Antibody Fv design against a HicB family antitoxin

The target is a type II toxin-antitoxin system HicB family antitoxin from Cyanophyceae.

Target sequence, possibly a single domain: MLNYKGYTGQLNIDIEAGLIFGRVLGIRDVVTFKGDTVVEAKQAFQDSVDDYLEFCQELGQEPD

Starting Fv, numbered sequentially along each chain: VH: QVQLQQSGAEVKKPGESLKISCKGSGYSFADSIIGWVRQMPGKGLEWMGIINPRNSFTRYSPSFQGQVTISADKSISTAYMQWSSLKASDTAMYYCARLNRLQVTIYYYGRGYAFDIWGQGTMVTVSS VL: DIQMTQSPSTLSASVGDRVTITCRASQSIYLALAWYQQKPGKAPKLLIYQASTLYSGVPSRFSGSESGTEFTLTISSLQPDDFATYYCQQLRRSPWTFGQGTKLEIK

Folding the sequences together gives this model.
């Protein structure tokens, strides 16, 4: 489980594709991320949370 | 059935005021952003702005800021656009559309939002 | 503001042809791009969102792709119903600009 800015990211491994993918938990929007390594997947998780928060500001919506 | 029903065509003179409407049905109106799009005769689509009906937050394209007012009354599931003083250059088709959170693929970086349901349009003609 | 440059402005093609329409963003928009179809006198219809995801009910002959800031709508085998004007729209950052449109005409 990854954590960033109060959000939790759940990781999964796709062995056949050779990648790590995940989603941000506890939000109504579907926010996903992936990486070829744990380091890349962690960075992609943080980038996804930042993008989600920015878009909430664009819409005048409170983040979950 | 999800739909947006717009008010009927308008023929106006320069300087007159106008308020057009966009009524949503078949979904929770307050849960989705409404956007407005202008299309001048024979021209492309222009994003004018959005409203969040839940809290009345608005965002305008700079080209339309101060030119129109976008509002909503969530108690009757209706969004509005109004002009205080119409100009001949306001002659156009005006669409409202729902911004929806759509199912996304596993690859992220983009947002799963798009204007998925559109009103039928309101033709506004402004001439002397 | 993010400009969306759409090409070509007009495209003539025959039923059965494979066609491509391109939009280029003036800066990175990631995958925040939608494609719309509009027929004369009608409201636009959503075809594709998130650059490549097909909207519900849209025929599988439509597809979208992305490379950097260049986005492509492809129709693999044109049908009579596909002659229309096509618009891209970025939804990365307001104002959420459209491309100028591509009119797809029957040859």
């Amino acid at each position: 489980m990854l954590n960033y800015k109060g959000y939790t990211g759940q990781l999964n491994i796709d062995i056949e594709a050779g990648l790590i993918f995940g989603r941000v938990l506890g939000i109504r929007d579907v926010v996903t991320f992936k990486g070829d390594t744990v380091v890349e997947a962690k960075q992609a998780f943080q980038d996804s949370v930042d993008d989600y928060l920015e878009f909430c500001q664009e819409l005048g919506q409170e983040p979950d | 059935q999800v739909q947006l029903q717009q008010s009927g065509a308008e023929v106006k003179k320069p300087g007159e005021s106008l308020k057009i409407s966009c009524k949503g049905s078949g979904y929770s109106f307050a849960d989705s952003i409404i956007g407005w799009v202008r299309q001048m005769p024979g021209k492309g689509l222009e994003w004018m702005g959005i409203i969040n009906p839940r809290n009345s937050f608005t965002r305008y394209s700079p080209s339309f800021q101060g030119q129109v007012t976008i509002s909503a009354d969530k108690s009757i599931s209706t969004a509005y656009m109004q002009w205080s003083s119409l100009k001949a250059s306001d002659t156009a088709m005006y669409y409202c559309a729902r911004l929806n959170r759509l199912q996304v693929t596993i690859y992220y970086y983009g947002r799963g939002y798009a204007f998925d349901i559109w009103g039928q349009g309101t033709m506004v003609t402004v001439s002397s | 503001d993010i400009q969306m440059t759409q090409s070509p402005s007009t495209l003539s093609a025959s039923v059965g042809d494979r066609v491509t329409i391109t939009c280029r963003a003036s800066q990175s928009i990631y995958l925040a791009l939608a494609w719309y179809q509009q027929k004369p006198g009608k409201a636009p219809k959503l075809l594709i969102y998130q650059a490549s995801t097909l909207y519900s009910g849209v025929p599988s002959r439509f597809s979208g792709s992305e490379s950097g800031t260049e986005f492509t709508l492809t129709i693999s085998s044109l049908q009579p119903d596909d002659f229309a004007t096509y618009y891209c729209q970025q939804l990365r950052r307001s104002p959420w600009t459209f491309g100028q449109g591509t009119k797809l005409e029957i040859k």

All complexes here are modeled, and the binding outcomes are predicted from them rather than measured.

The first step puts tyrosine in place of VH Phe57, which rests against target Leu59 and Gly60. Computed binding stays about level, and the change is dropped. The ring keeps its contacts and adds a hydrogen bond to the target's Gln57 backbone, which may be worth little more than a bond to water.

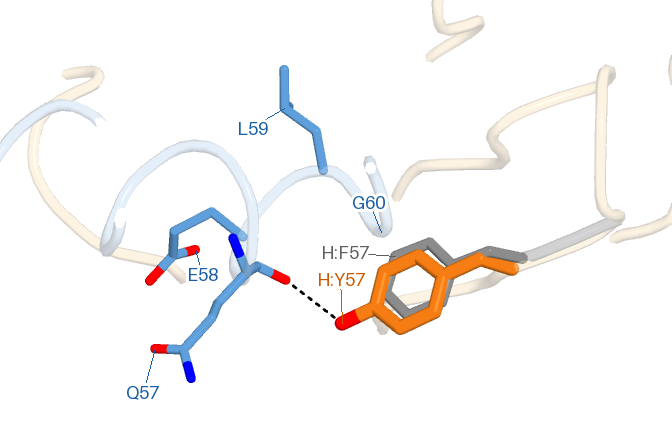
Tyrosine (new, orange) in place of VH Phe57 (old, gray), with target Gln57 to Gly60 in blue. Only one of the repeated predictions is pictured each time, with dashes for its possible hydrogen bonds; the text goes by what most predictions agree on, which may be fewer bonds.

Next come aspartate in place of VH Asn52, which hydrogen-bonds to the target's Gly60 backbone, and valine in place of VH Arg111, which forms a salt bridge with target Asp51 and touches Phe55. Computed binding goes down, and neither is kept. The complex cannot be modeled reliably, but both changes make the binder more negative, which probably suits this acidic site poorly.

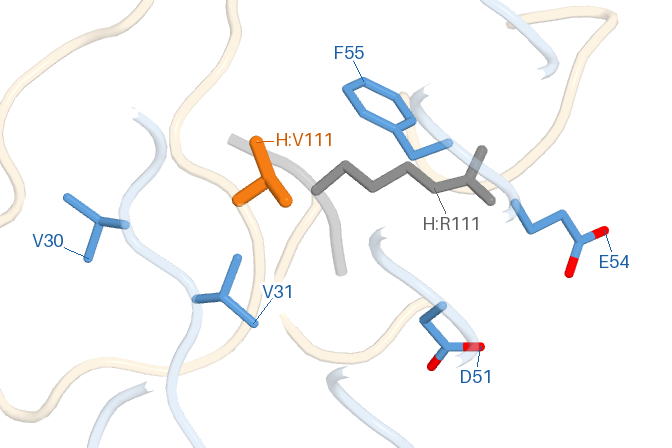
Valine in place of VH Arg111, with target Asp51, Glu54 and Phe55.

Tyrosine in place of VH Phe57 returns, with tyrosine in place of VH Ile33, which touches target Leu59, and lysine in place of VL Arg92, which pairs with target Asp51 and Glu54. Computed binding hardly moves, so the starting design stands. VH Tyr33 adds a hydrogen bond to target Gln61 and the lysine keeps the salt bridges, while VH Ile50 loses target Leu59. Gains and losses may cancel.

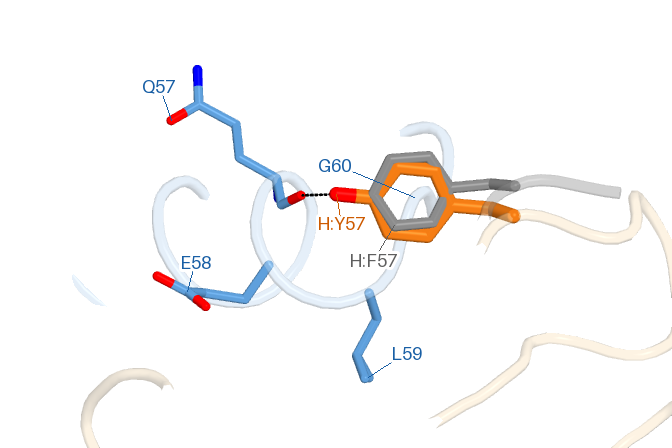
Tyrosine in place of VH Phe57, with target Gln57, Leu59 and Gly60.

The next step tries serine in place of VH Tyr109, which lies against target Asp47, and lysine in place of VL Tyr30, which has no stable contact. Computed binding goes up, making this the best design so far. The serine hydrogen-bonds to the backbone of target Lys34, while the lysine finds no steady partner. A small polar residue may fit better beside the target's strand, though neither change is tested alone.

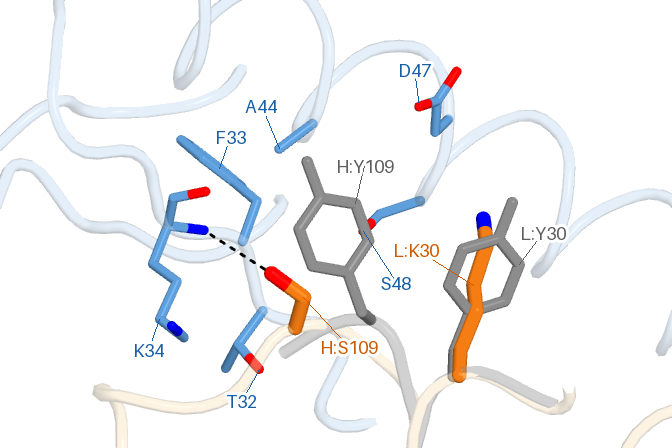
Serine in place of VH Tyr109 and lysine in place of VL Tyr30, with the old binder overlaid on the new pose and target Lys34 and Asp47 shown.

On that design, phenylalanine goes in place of VH Ile33, valine in place of VH Ile50 and arginine in place of VH Tyr108. Both isoleucines touch target Leu59, and the tyrosine's backbone bonds to target Thr32. Computed binding is essentially unchanged, and the set is dropped. Those contacts survive and VH Phe33 reaches target Gln61, but VH Arg59 loses its salt bridge to target Glu58, perhaps offsetting any gain.

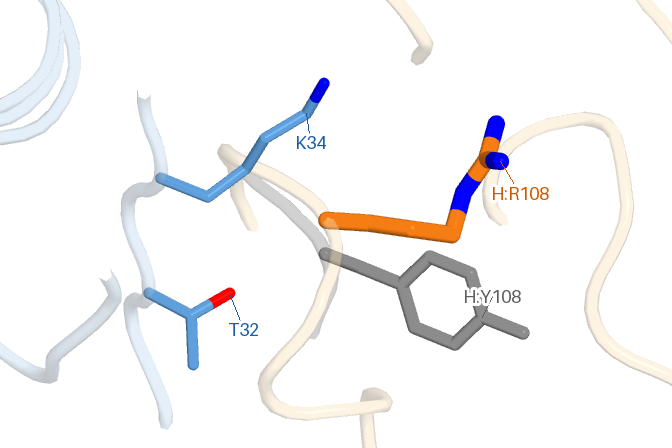
Arginine in place of VH Tyr108, with target Thr32 and Lys34.

Phenylalanine in place of VH Arg59 is paired with arginine in place of VH Gly112. The old arginine holds target Glu58 by side chain and backbone, and the glycine has no lasting contact. Computed binding goes down sharply, and both are discarded. No dependable structure emerges, so a lost salt bridge and crowding at the glycine are only possible causes.

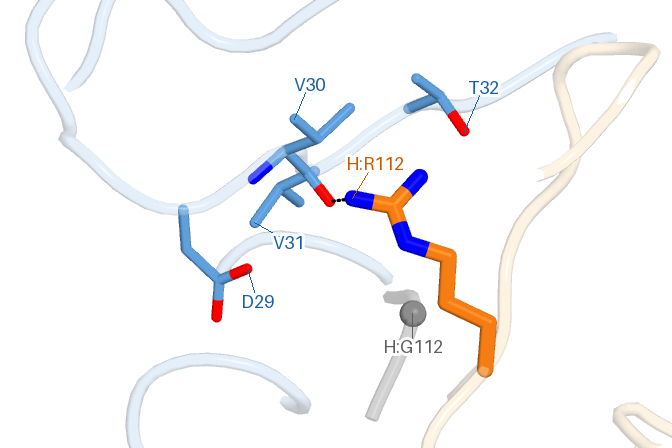
Arginine in place of VH Gly112, with target Asp29 to Thr32.

Tryptophan then goes in place of both VH Tyr107, which hydrogen-bonds to target Asp14 and lies on Leu19 and Phe21, and VH Arg111, the partner of target Asp51. Computed binding goes down, and the pair is dropped. VH Trp107 only grazes target Lys34, while VH Trp111 touches target Asp51 and Phe55 without a salt bridge. Bulk seems a poor substitute for these polar contacts.

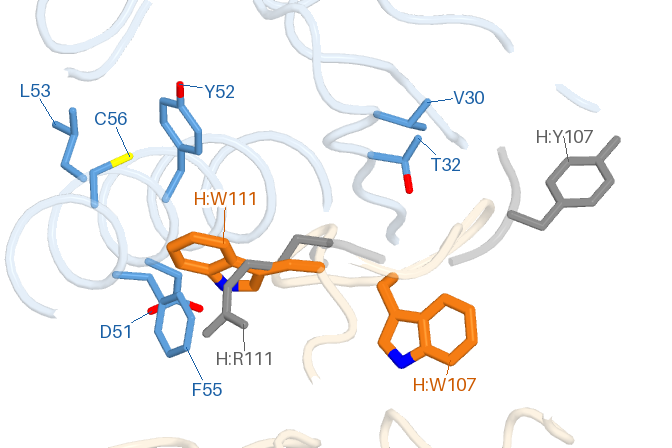
Tryptophan in place of VH Arg111 and VH Tyr107, with target Thr32, Asp51 and Phe55.

Leucine is tried in place of VH Tyr113, which hydrogen-bonds to target Asp29 and sits against Phe55 and Leu59. Computed binding goes down, so the tyrosine stays. Leucine retains only target Phe55, suggesting that it takes a ring and a hydroxyl to span the target's helix and loop.

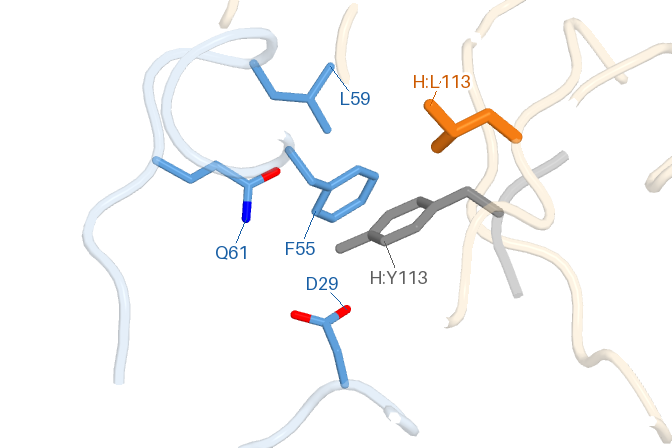
Leucine in place of VH Tyr113, with target Asp29, Phe55 and Leu59.

Another step puts leucine in place of both VH Ile50, beside target Leu59, and VH Ser109, bonded to the target's Lys34 backbone. With these, computed binding goes down, and neither is retained. VH Leu50 makes only faint contact, and VH Leu109 trades the hydrogen bond for contact with target Ser48 and Asp51, likely poor neighbors for a hydrophobic side chain.

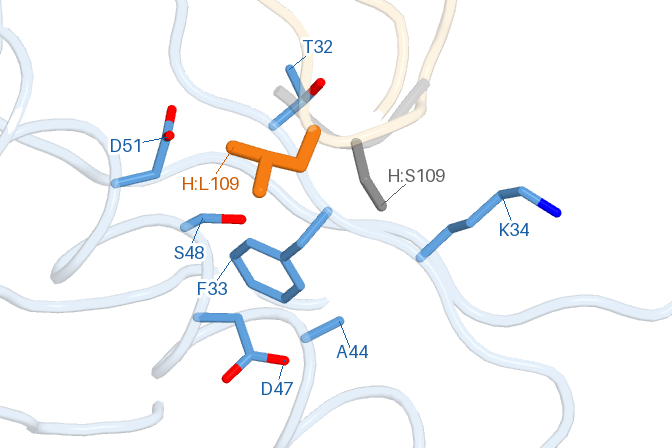
Leucine in place of VH Ser109, with target Lys34, Ser48 and Asp51.

Isoleucine in place of VH Arg59 comes with proline in place of VH Arg101. The arginines pair with target Glu58 and Asp29, respectively. Computed binding goes far down, and the changes are dropped. Both salt bridges vanish, and VH Ile50 and VH Leu99 lose target Leu59, so the damage appears to extend into the hydrophobic contacts.

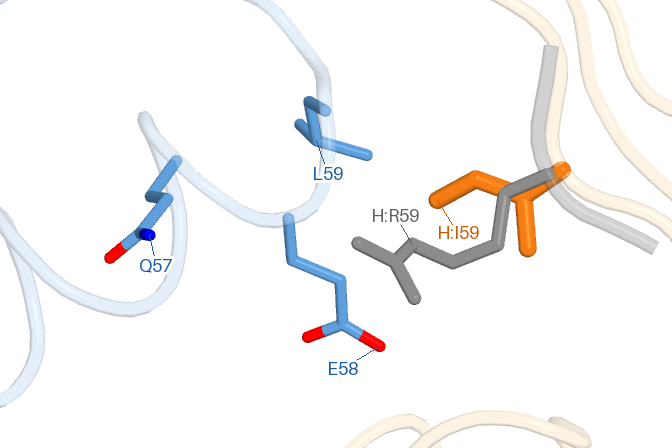
Isoleucine in place of VH Arg59, with target Gln57, Glu58 and Leu59.

The following step combines serine in place of VH Asn55, histidine in place of VH Arg101 and arginine in place of VH Tyr108. The old residues bond to target Gly60, Asp29 and Thr32, respectively. Computed binding goes down, and none is kept. The histidine touches target Asp29 and Val30 without a salt bridge, and the bond to Thr32 persists. Neither VH Ser55 nor VH Asn52 now bonds to target Gly60, which may contribute to the decline.

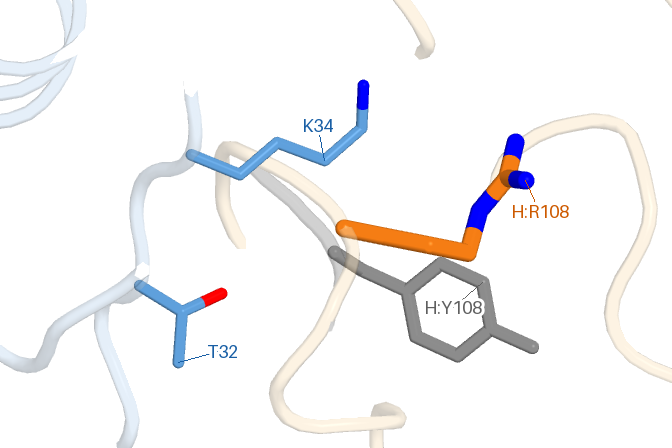
Arginine in place of VH Tyr108, with target Thr32 and Lys34.

Phenylalanine is tested alone in place of VH Tyr107, which contacts target Asp14, Leu19 and Phe21. Computed binding goes down, and the tyrosine remains. The new ring touches only target Phe21, so the hydroxyl's bond to Asp14 probably also seats the ring on this patch.

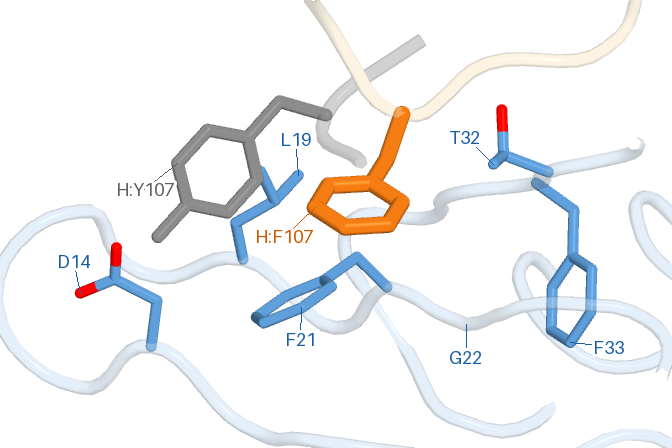
Phenylalanine in place of VH Tyr107, with target Asp14, Leu19 and Phe21.

Next are methionine in place of VH Phe57, arginine in place of VH Leu99 and tyrosine in place of VH Arg101. The first two positions touch target Leu59, and the third pairs with target Asp29. Computed binding goes down steeply, and all are discarded. The model is too uncertain to show contacts, although a charge beside the target's hydrophobic Leu59 could be costly.

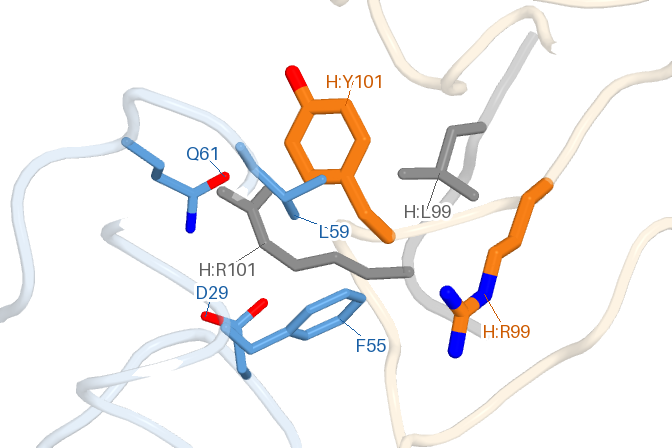
Tyrosine in place of VH Arg101 and arginine in place of VH Leu99, with target Asp29, Phe55 and Leu59.

Glycine goes in place of VH Arg111, which engages target Asp51 and Phe55. This sends computed binding down, so the arginine stays. Glycine merely brushes target Val30, and although VL Lys30 picks up a salt bridge to target Asp51, that apparently cannot replace the arginine's combination of charge and packing.

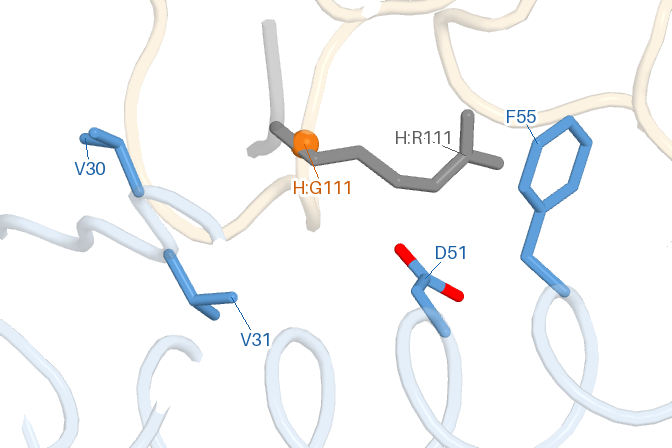
Glycine in place of VH Arg111, with target Val30, Asp51 and Phe55.

Lysine is tried in place of VH Tyr108, whose backbone bonds to target Thr32. Computed binding goes up, and the lysine joins the best design so far. The backbone bond is unchanged, so the contacts do not explain the gain. Added positive charge might suit the acidic target, though arginine here brings no gain when mixed with other changes.

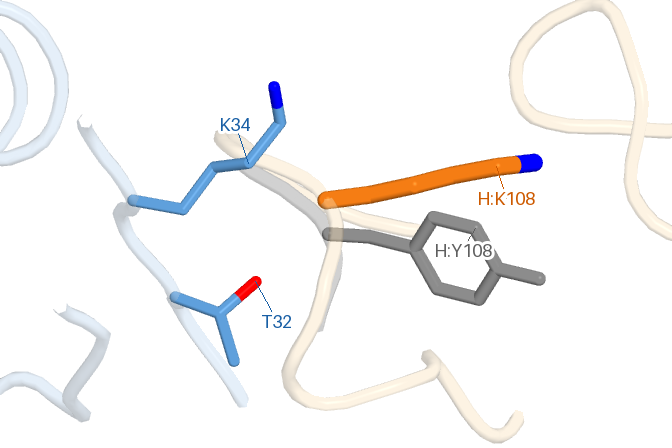
Lysine in place of VH Tyr108, with target Thr32 and Lys34.

Then come tyrosine in place of VH Arg59, histidine in place of VL Ser94 and arginine in place of VL Trp96. The first two positions grip target Glu58, and the tryptophan covers target Phe55 and Leu59. Computed binding goes down, and the set is dropped. VL His94 still bonds to target Glu58 and VL Arg96 forms a salt bridge with it, but VH Tyr59 has no stable contact. The relocated salt bridge probably cannot repay the lost hydrophobic cover.

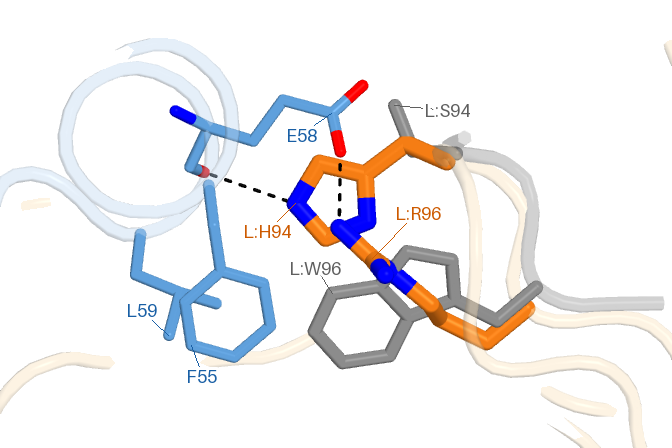
Arginine in place of VL Trp96 and histidine in place of VL Ser94, with target Phe55, Glu58 and Leu59.

Glutamine goes in place of both VH Asn55 and VH Arg59, with glutamate in place of VH Ser109. The old residues bond chiefly to target Gly60, Glu58 and Lys34, respectively. Computed binding goes down, and none carries forward. VH Gln59 still bonds to the target's Glu58 backbone but has no salt bridge, the other two make only glancing contact, and VH Gly110 loses its backbone pairing with target Thr32. The glutamate may be pushing the loop off the strand.

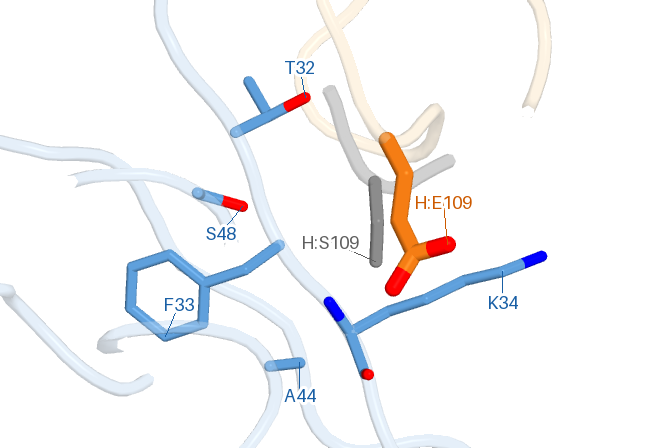
Glutamate in place of VH Ser109, with target Thr32, Phe33, Lys34 and Ala44.

A further step puts glutamine in place of VH Arg101, glutamate in place of VH Ile106 and the original tyrosine in place of VL Lys30. The arginine pairs with target Asp29, the isoleucine touches target Phe21, and the lysine skims target Asp47. Computed binding goes up, and all three are kept. VH Gln101 stays against target Asp29 and bonds to the Val30 backbone. VH Glu106 keeps target Phe21, touches Thr32 and forms a salt bridge with Arg23. VL Tyr30 now lies along the target's helix, bonding to Ala44 and Ser48, perhaps using room vacated by VH Tyr109. These gains seem to outweigh the lost salt bridge and a lost bond from VH Asn52 to target Gly60, but no single change can be credited.

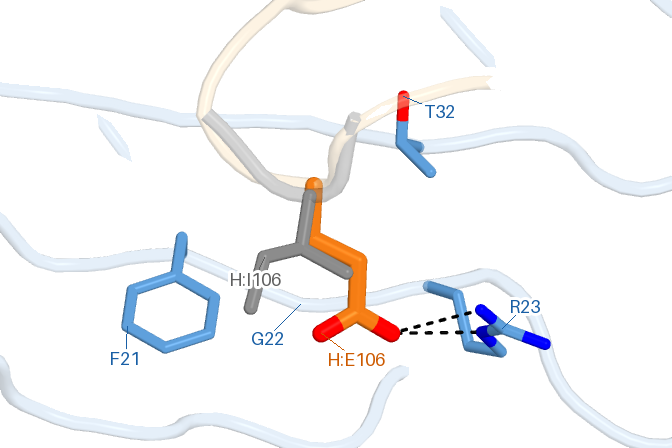
Glutamate in place of VH Ile106, with target Phe21, Arg23 and Thr32.

This is the best design overall, with a confidently modeled interface and computed binding far above the start. It differs from the starting Fv by VH Gln101, Glu106, Lys108 and Ser109, all in CDR-H3.

Final sequence: VH: QVQLQQSGAEVKKPGESLKISCKGSGYSFADSIIGWVRQMPGKGLEWMGIINPRNSFTRYSPSFQGQVTISADKSISTAYMQWSSLKASDTAMYYCARLNQLQVTEYKSGRGYAFDIWGQGTMVTVSS VL: DIQMTQSPSTLSASVGDRVTITCRASQSIYLALAWYQQKPGKAPKLLIYQASTLYSGVPSRFSGSESGTEFTLTISSLQPDDFATYYCQQLRRSPWTFGQGTKLEIK

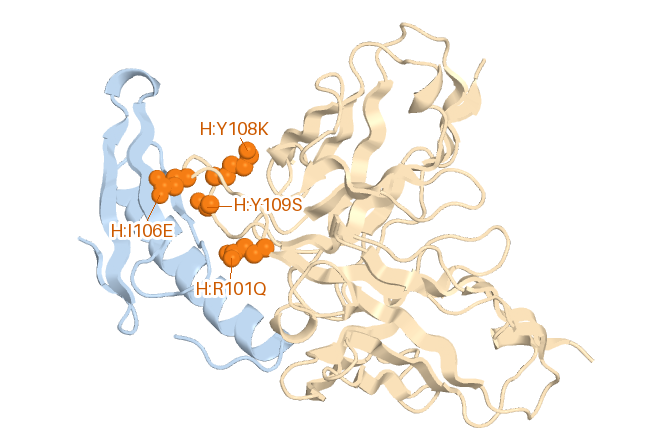
The final complex, with the target in pale blue, the binder in pale orange and side chains that differ from the start as orange spheres.

The predictions favor a binder that covers target Phe55 and Leu59 with hydrophobic side chains, here VH Ile33, Ile50, Phe57, Leu99 and Tyr113 together with VL Trp96. The acids on the same helix call for positive partners: VH Arg111 for target Asp51, VH Arg59 for target Glu58, and VL Arg92 and Arg93 around target Glu54. Tyrosine is preferred at VH 107 and VH 113, where it both packs and hydrogen-bonds to an aspartate.

Along the target's strands, the favored design has a small polar residue at VH 109, lysine at VH 108 and backbone bonds to target Thr32. An acid at VH 106 facing target Arg23, glutamine at VH 101 and tyrosine at VL 30 are favored as a set. The predictions argue against giving up VH Arg111 or either key tyrosine. Less directly, since the changes come in groups, they also argue against replacing VH Arg59, putting charges into the hydrophobic cover, or using leucine or glutamate at VH 109.